The target is a DUF6673 domain-containing protein from Clostridium, possibly a single domain of it.

Target sequence: MIKINGVEFEFDPFDADEVEKGEKELEKVARKLENPPKNLKSKSESIRYTVKCVGDFLNAVLGEDAAEKVFKGKANFRIAMKAFIEMKEEMVKQDIELEKYMENKLGKYSPNRLERRKNNFNKNKRR

Starting minibinder sequence: MSRRRRFRRRMRRRARRLRREIRRARRRIAAGGDDDDGDADEATLIILQFQLALVEILEVILV

Modelled complex:
């Protein structure tokens, strides 16, 4: 579950198929923004183009009505930027939560002491 | 020399370039560039800001 502009969507950042789709669509959006239409001569036109790109991404990754739910009919740059920032923040948060879970489970077998010894050994060799 | 390290290094270079371009656009806007049709610098700034956000996401998510 991921929340974008107050709307919850089903998205599993640890599911291989969903991650692959998200990666493909992010690269597509990046290419579109690196090669914008040459006739974007105003702030309004750039905002509309950006919202279109983000909306297409959201629909492709989160479901056909995702852009409509997130933008609520407004071509708003702040909403588009928040959508990407919130998605980034959620991915980072879930990565951290998974790392903490794994450290907790691995800590039961006391691998921490061995890792500290290896780290100190490598430090000395470099000096 | 892994592909992951090379990709991350490339994204960092793109982010630095984008940050420089954003600073340049902001300085032109502050200097009062082409104010009559003068949303051209603001249009560029919008695109650059979004490009930077995407590069930062790619650095975290994709590799």
């Amino acid at each position: 579950m991921i929340k974008i502009n107050g709307v919850e969507f089903e998205f599993d950042p640890f599911d291989a198929d969903e991650v692959e789709k998200g990666e493909k669509e992010l690269e597509k959006v990046a290419r579109k923004l690196e090669n914008p239409p040459k006739n974007l001569k105003s702030k309004s036109e750039s905002i509309r183009y950006t919202v279109k790109c983000v909306g297409d991404f959201l629909n492709a990754v989160l479901g056909e009505d995702a852009a409509e739910k997130v933008f609520k009919g407004k071509a708003n740059f702040r909403i588009a930027m928040k959508a990407f920032i919130e998605m980034k923040e959620e991915m980072v948060k879930q990565d951290i939560e998974l790392e903490k879970y794994m450290e907790n489970k691995l800590g039961k077998y006391s691998p921490n002491r061995l890792e500290r010894r290896k780290n100190n050994f490598n430090k000395n060799k470099r000096r | 020399m892994s592909r992951r390290r090379r990709f991350r290094r490339r994204m960092r270079r793109r982010a630095r370039r984008l940050r420089r371009e954003i600073r340049r656009a902001r300085r032109r806007i502050a200097a009062g560039g082409d104010d009559d049709d003068g949303d051209a610098d603001e249009a560029t700034l919008i695109i650059l800001q979004f490009q930077l956000a995407l590069v930062e996401i790619l650095e975290v998510i994709l590799v």

Every structure here, and every verdict on whether binding rises, falls or holds, is computed rather than measured.

We begin with F50M. Phe50, on the binder's second helix, sits in a mostly nonpolar pocket made by the target's Leu33, Thr50, Val54, Ala80, Met81 and Phe84. The model says F50M strengthens the interface, and this variant becomes the running best. Methionine keeps those partners and adds the target's Phe77, while binder residues 57, 60 and 61 pick up contacts farther along. A flexible chain probably follows the pocket's shape better than a rigid ring.

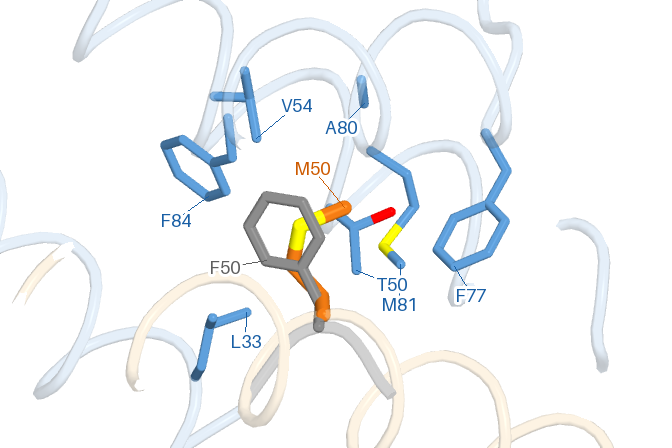
F50M among the target's Leu33, Phe77, Met81 and Phe84, with the old side chain gray, the new one orange and target residues blue. The close-ups each come from a single predicted structure, whose polar contacts are dashed; the discussion ignores those that don't recur across predictions.

Next, I57V comes with L62M. The binder's Ile57 touches the target's Phe84, Met87 and Lys88, and Leu62, just beyond the helix, rests on the target's Glu23. In this variant, the predicted interaction is strengthened, so both swaps join the running best. Val57 lies against the target's Leu26 and Phe84, Met62 stays on Glu23, and the binder's Ile61 reaches Gly22. A smaller residue at 57 may let the helix settle closer, though either swap could be responsible.

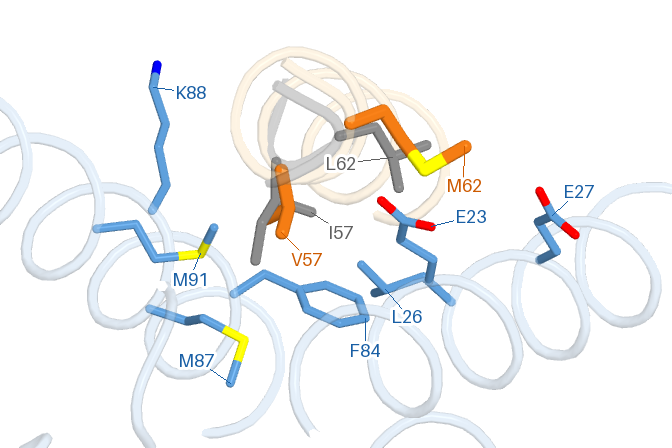
I57V and L62M with the target's Glu23, Leu26, Phe84, Met87 and Lys88.

I46V and V57T alter the binder's Ile46, which touches the target's Lys43, Ser46, Ile47 and Phe77, and Val57, which touches Leu26 and Phe84. When it comes to this pair, predicted binding gets worse. Val46 keeps the same partners, but Thr57 only grazes the target, and the binder's Val60 and Ile61 lose contacts. A hydroxyl may be unwelcome on this greasy patch, although the shortening at 46 could also contribute.

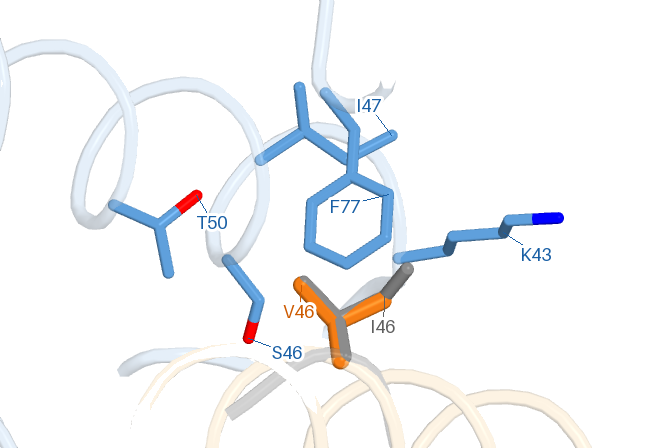
I46V beside the target's Lys43, Ser46, Ile47 and Phe77.

Consider Q51R with V60A. The binder's Gln51 lies on the target's Leu33 and hydrogen-bonds to its backbone, while Val60 covers the target's Lys88, Met91 and Val92. The model says the pair leaves the interface about as strong as before, and the running best stands. Arg51 gives up the hydrogen bond but touches both Leu33 and Glu34, and Ala60 retains only Lys88. Either these losses matter little or the swaps offset each other.

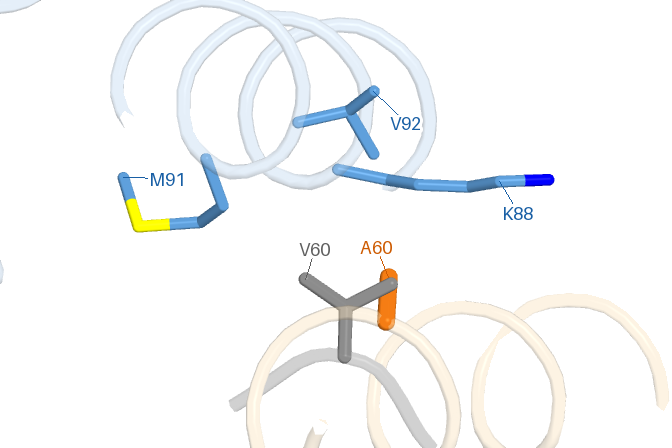
V60A facing the target's Lys88, Met91 and Val92.

E56A and V60L come next. The binder's Glu56 forms a salt bridge with the target's Lys88, and Val60 touches that same lysine along with Met91 and Val92. In this variant, the modelled interaction is weakened. Ala56 has no lasting contact, Leu60 touches only Lys88, and the binder's Ile61 leaves the target's Gly22 and Leu26. Losing the charge pair is a plausible cause, but the larger leucine may also push this end of the helix away.

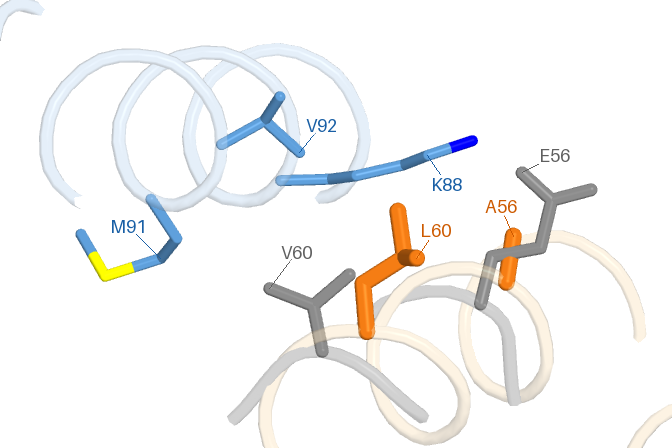
V60L and E56A near the target's Lys88, Met91 and Val92.

M62F changes the binder's Met62, whose partner is the target's Glu23. Here, predicted binding stays about where it was, and the running best keeps methionine. The ring spreads across the target's Val19, Gly22, Glu23 and Leu26. Notice that a wider footprint need not bring a gain, perhaps because a residue beyond the helix is held only loosely.

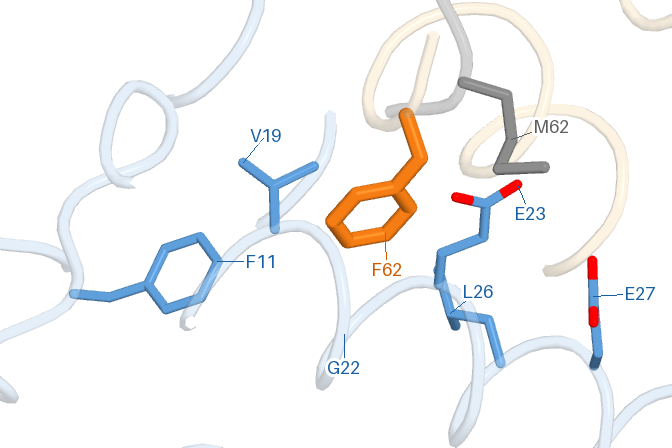
M62F alongside the target's Val19, Gly22, Glu23 and Leu26.

Now take M50I with E56R. The binder's Met50 fills the pocket between the target's Leu33, Phe77 and Phe84, and Glu56 pairs with Lys88. The model says these swaps greatly weaken the interface. It finds no reliable placement for the binder, so there are no new contacts to read. Isoleucine branches near the backbone and may fit the pocket poorly, while arginine would bring positive charge up to a lysine. Either could do the damage.

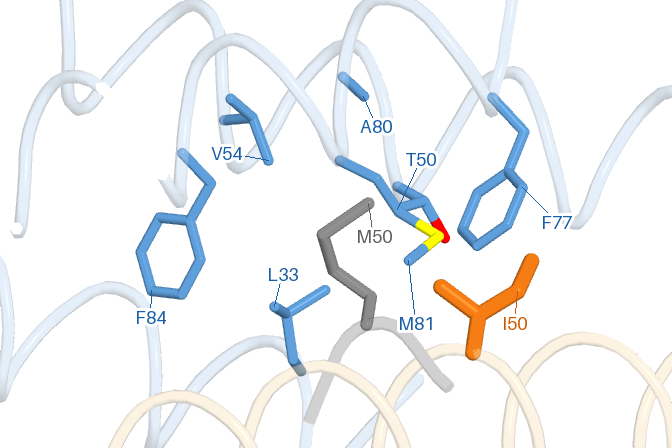
M50I with the target's Leu33, Phe77, Met81 and Phe84.

L54W replaces the binder's Leu54, which nestles among the target's Leu26, Val29, Ala30 and Phe84. In the L54W variant, the predicted interaction is sharply weakened. Tryptophan keeps those partners, adds Leu33 and even hydrogen-bonds to the backbone of Leu26. However, the binder's Ala53, Glu56 and Val60 lose contacts with the target's Phe84, Lys88 and Met91, respectively. The bulky ring likely acts as a wedge, lifting its neighbors off the target.

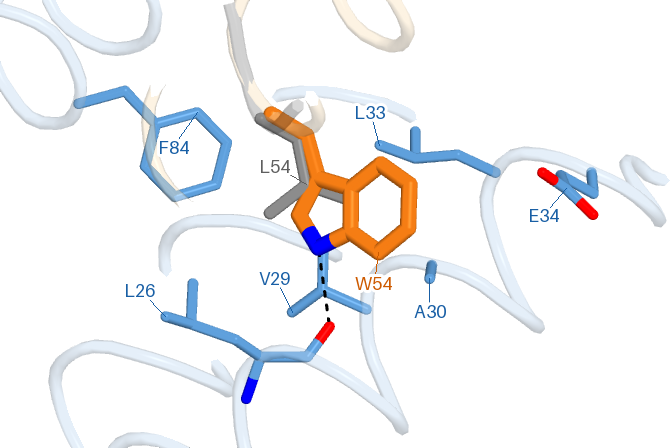
L54W with the target's Leu26, Val29, Ala30, Leu33 and Phe84.

A40E is paired with M50G. The binder's Ala40 just brushes Lys41 in a target loop, whereas Met50 is surrounded by its pocket. With these two swaps, computed binding gets worse. Glu40 forms a salt bridge with Lys41, and a few contacts appear nearby, but Gly50 scarcely meets the pocket walls. Glycine leaves a hollow and tends to destabilize helices, which probably outweighs a charge pair at the rim.

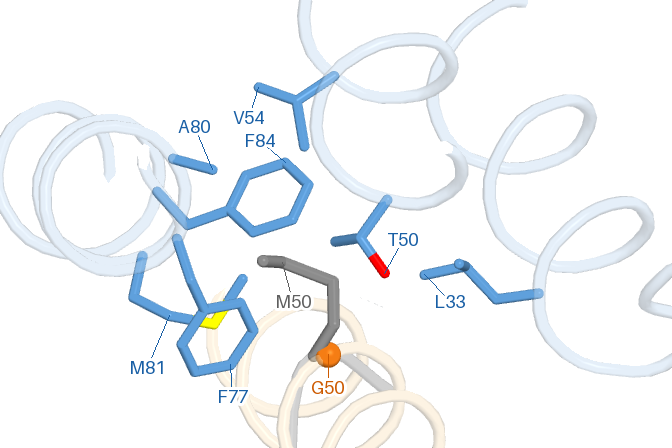
M50G amid the target's Leu33, Phe77, Met81 and Phe84.

I47K and L54T act on the binder's Ile47, which leans on the target's Ser46, and Leu54, which sits against Leu26, Val29, Ala30 and Phe84. The model says this combination severely weakens the interface, and no dependable bound arrangement emerges. Both swaps replace hydrocarbon with something polar. Burying the threonine hydroxyl could be costly, as could placing lysine near a lysine-rich stretch of the target, and we cannot separate the two.

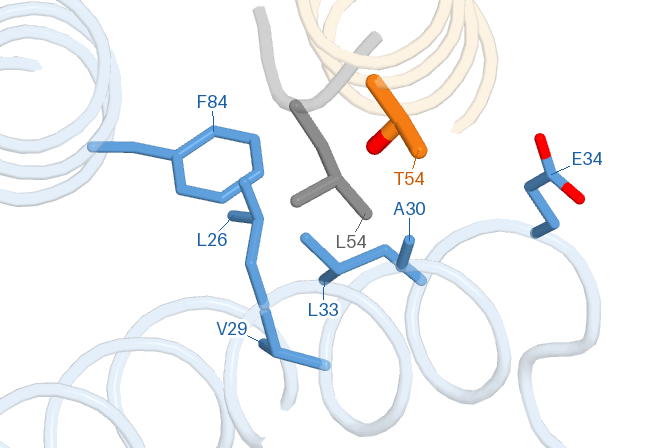
L54T near the target's Leu26, Val29, Ala30 and Phe84.

I46V returns, now with E56Y. Recall that the binder's Ile46 touches the target's Lys43, Ser46, Ile47 and Phe77, and Glu56 is bridged to Lys88. In this variant, the expected interaction is weakened. Val46 no longer reaches Lys43, and Tyr56 lies on the target's Ile85 and Lys88 without a salt bridge. The missing charge may be to blame, but I46V has now appeared in two weaker variants and remains a suspect too.

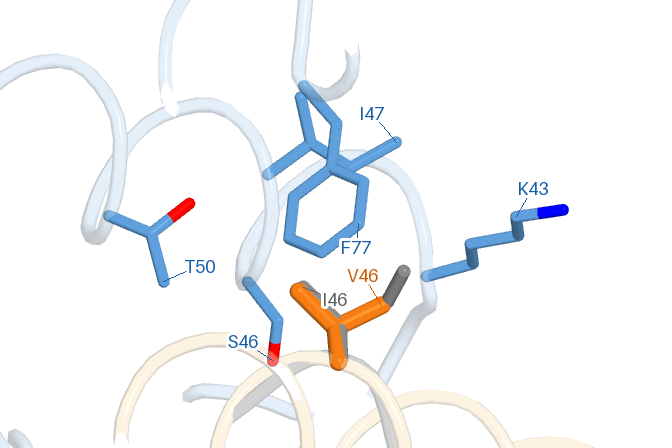
I46V with the target's Lys43, Ser46, Ile47 and Phe77.

L54E is a single swap of the binder's Leu54, in its cradle of target residues Leu26, Val29, Ala30 and Phe84. When it comes to L54E, predicted binding gets far worse, and the model cannot place the binder with confidence. The likely reason is that a carboxylate must shed its water to enter this nonpolar site and gets little in return.

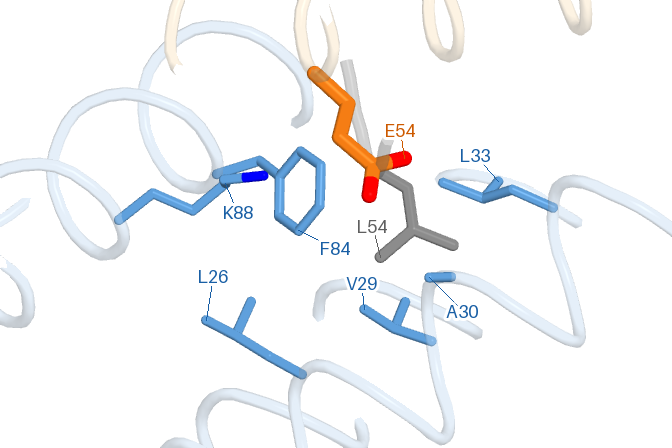
L54E with the target's Leu26, Val29, Ala30 and Phe84.

D39R and A43K lie early in the binder's second helix. Asp39 skims the target's Lys41, Ser42 and Lys43, while Ala43 sits against Ser42 and hydrogen-bonds to Ser46 through the backbone. The model says the pair drastically weakens the interface, leaving no trustworthy picture of the complex. Added positive charge may repel the target's lysines, and a long side chain may not fit where alanine approaches so closely.

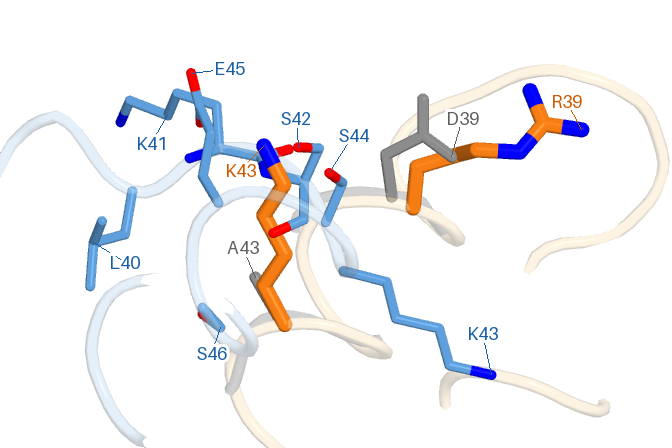
A43K and D39R, laid onto the earlier design's pose, beside the target's Lys41, Ser42, Lys43 and Ser46.

E56D shortens the binder's Glu56, the salt-bridge partner of the target's Lys88. In the E56D variant, the predicted interaction is essentially preserved, and the running best retains glutamate. Aspartate still makes the bridge, presumably because the flexible lysine can adjust its reach. This suggests that the charge at 56 matters more than the exact length.

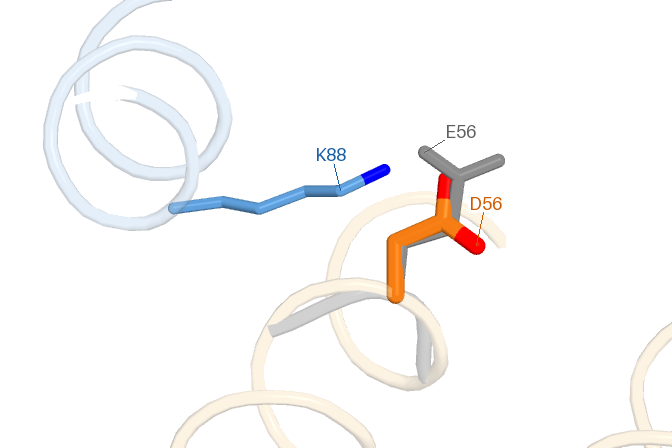
E56D opposite the target's Lys88.

E42Q comes with L54V. The binder's Glu42 has only a glancing contact with the target's Lys43, and Leu54 lies on Leu26, Val29, Ala30 and Phe84. Now, with this pair, predicted binding gets far better, and both swaps enter the running best. Gln42 rests on Lys43, and Val54 keeps leucine's partners. The binder's Ile47, Leu58 and Val63 gain the target's Leu33, Glu23 and Val19, respectively, though Met62 leaves Glu23. A compact, fully nonpolar residue at 54 may seat the helix more snugly, which would fit the tryptophan, threonine and glutamate results. Still, valine is not tested alone, so Gln42 may share the credit.

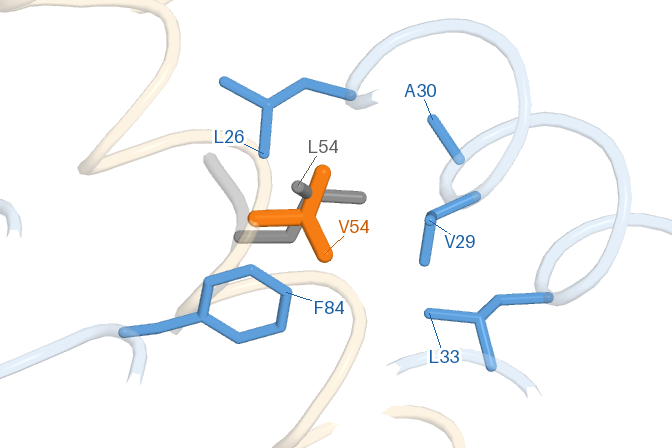
L54V with the target's Leu26, Val29, Ala30 and Phe84.

Consider Q51E with E56I. The binder's Gln51 hydrogen-bonds to the backbone of the target's Leu33, and Glu56 holds Lys88. The model says these swaps weaken the interface by a wide margin, and it settles on no convincing complex. Glutamate cannot donate a hydrogen bond as glutamine does, and it would bring negative charge near the target's Glu34. Isoleucine also removes the salt bridge, so both polar links are probably lost at once.

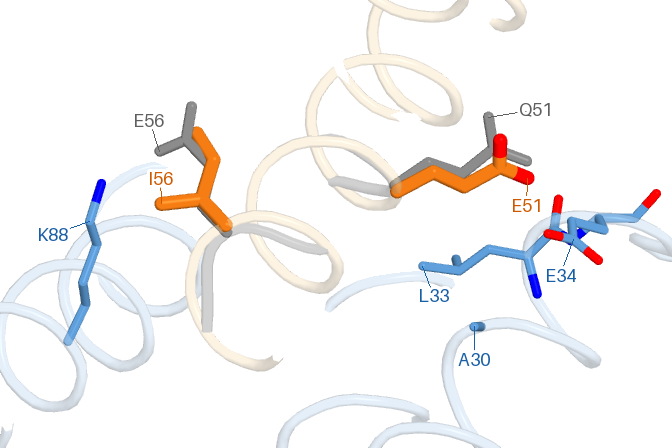
Q51E and E56I, laid onto the earlier design's pose, near the target's Leu33, Glu34 and Lys88.

G38V and L58R change the binder's Gly38, which has no stable target contact, and Leu58, which touches the target's Glu23 and Leu26. In this variant, the modelled interaction is strengthened, making it the running best. Val38 also makes no lasting contact, while Arg58 lies along the target's Leu26 and Glu27. The binder's Ile47 lets go of Leu33, and its Val54 of Leu26. Arginine may suit this acidic edge, although no salt bridge is seen, and replacing glycine may stiffen the binder. The contacts alone do not explain the gain.

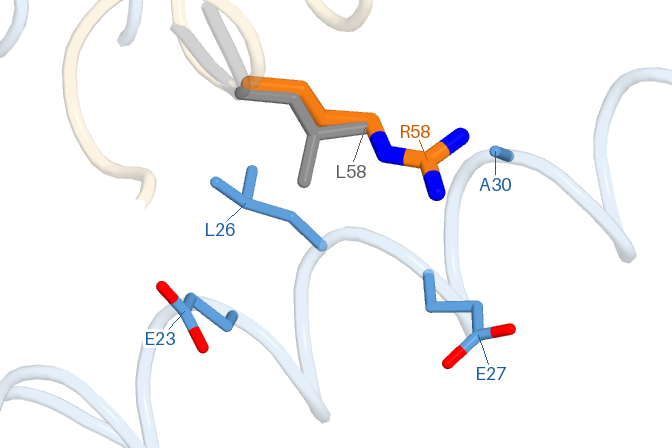
L58R beside the target's Glu23, Leu26 and Glu27.

That variant is the best overall. It carries G38V, E42Q, F50M, L54V, I57V, L58R and L62M, and is predicted to bind far better than the starting design, with a confidently modelled interface.

Final minibinder sequence: MSRRRRFRRRMRRRARRLRREIRRARRRIAAGGDDDDVDADQATLIILQMQLAVVEVREVIMV

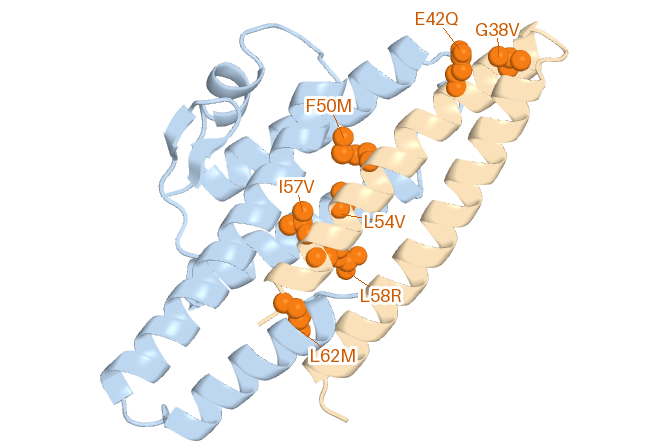
The whole final complex, with the target pale blue, the binder pale orange and side chains that differ from the start as orange spheres.

So what does this target want? The predictions favor a helix that lays well-fitted nonpolar side chains between the target's Leu26 to Leu33 stretch and its Phe77 to Val92 stretch. Binder positions 50, 54 and 57 form the core, with flexible methionine preferred at 50 and compact valine at 54 and 57, though both valines arrive with other swaps. Ile46, Ile47, Val60 and Ile61 extend this stripe, and small Ala43 sits close to the target's Ser42.

Around the core, the predictions favor charges that match the target: an acid of either length at binder position 56 for Lys88, and possibly arginine at 58 near Glu27. Position 51 accepts glutamine and apparently arginine, while 62 takes methionine or phenylalanine about equally.

They argue most clearly against a bulky ring or a negative charge at binder position 54. With less certainty, because the swaps come in pairs, they also disfavor threonine at 54 or 57, glycine or isoleucine at 50, shortening Ile46, putting an acid at 51, removing the acid at 56, and adding positive charge near the target's Lys41 and Lys43. Throughout, how well the whole helix sits appears to matter more than how much any one side chain touches.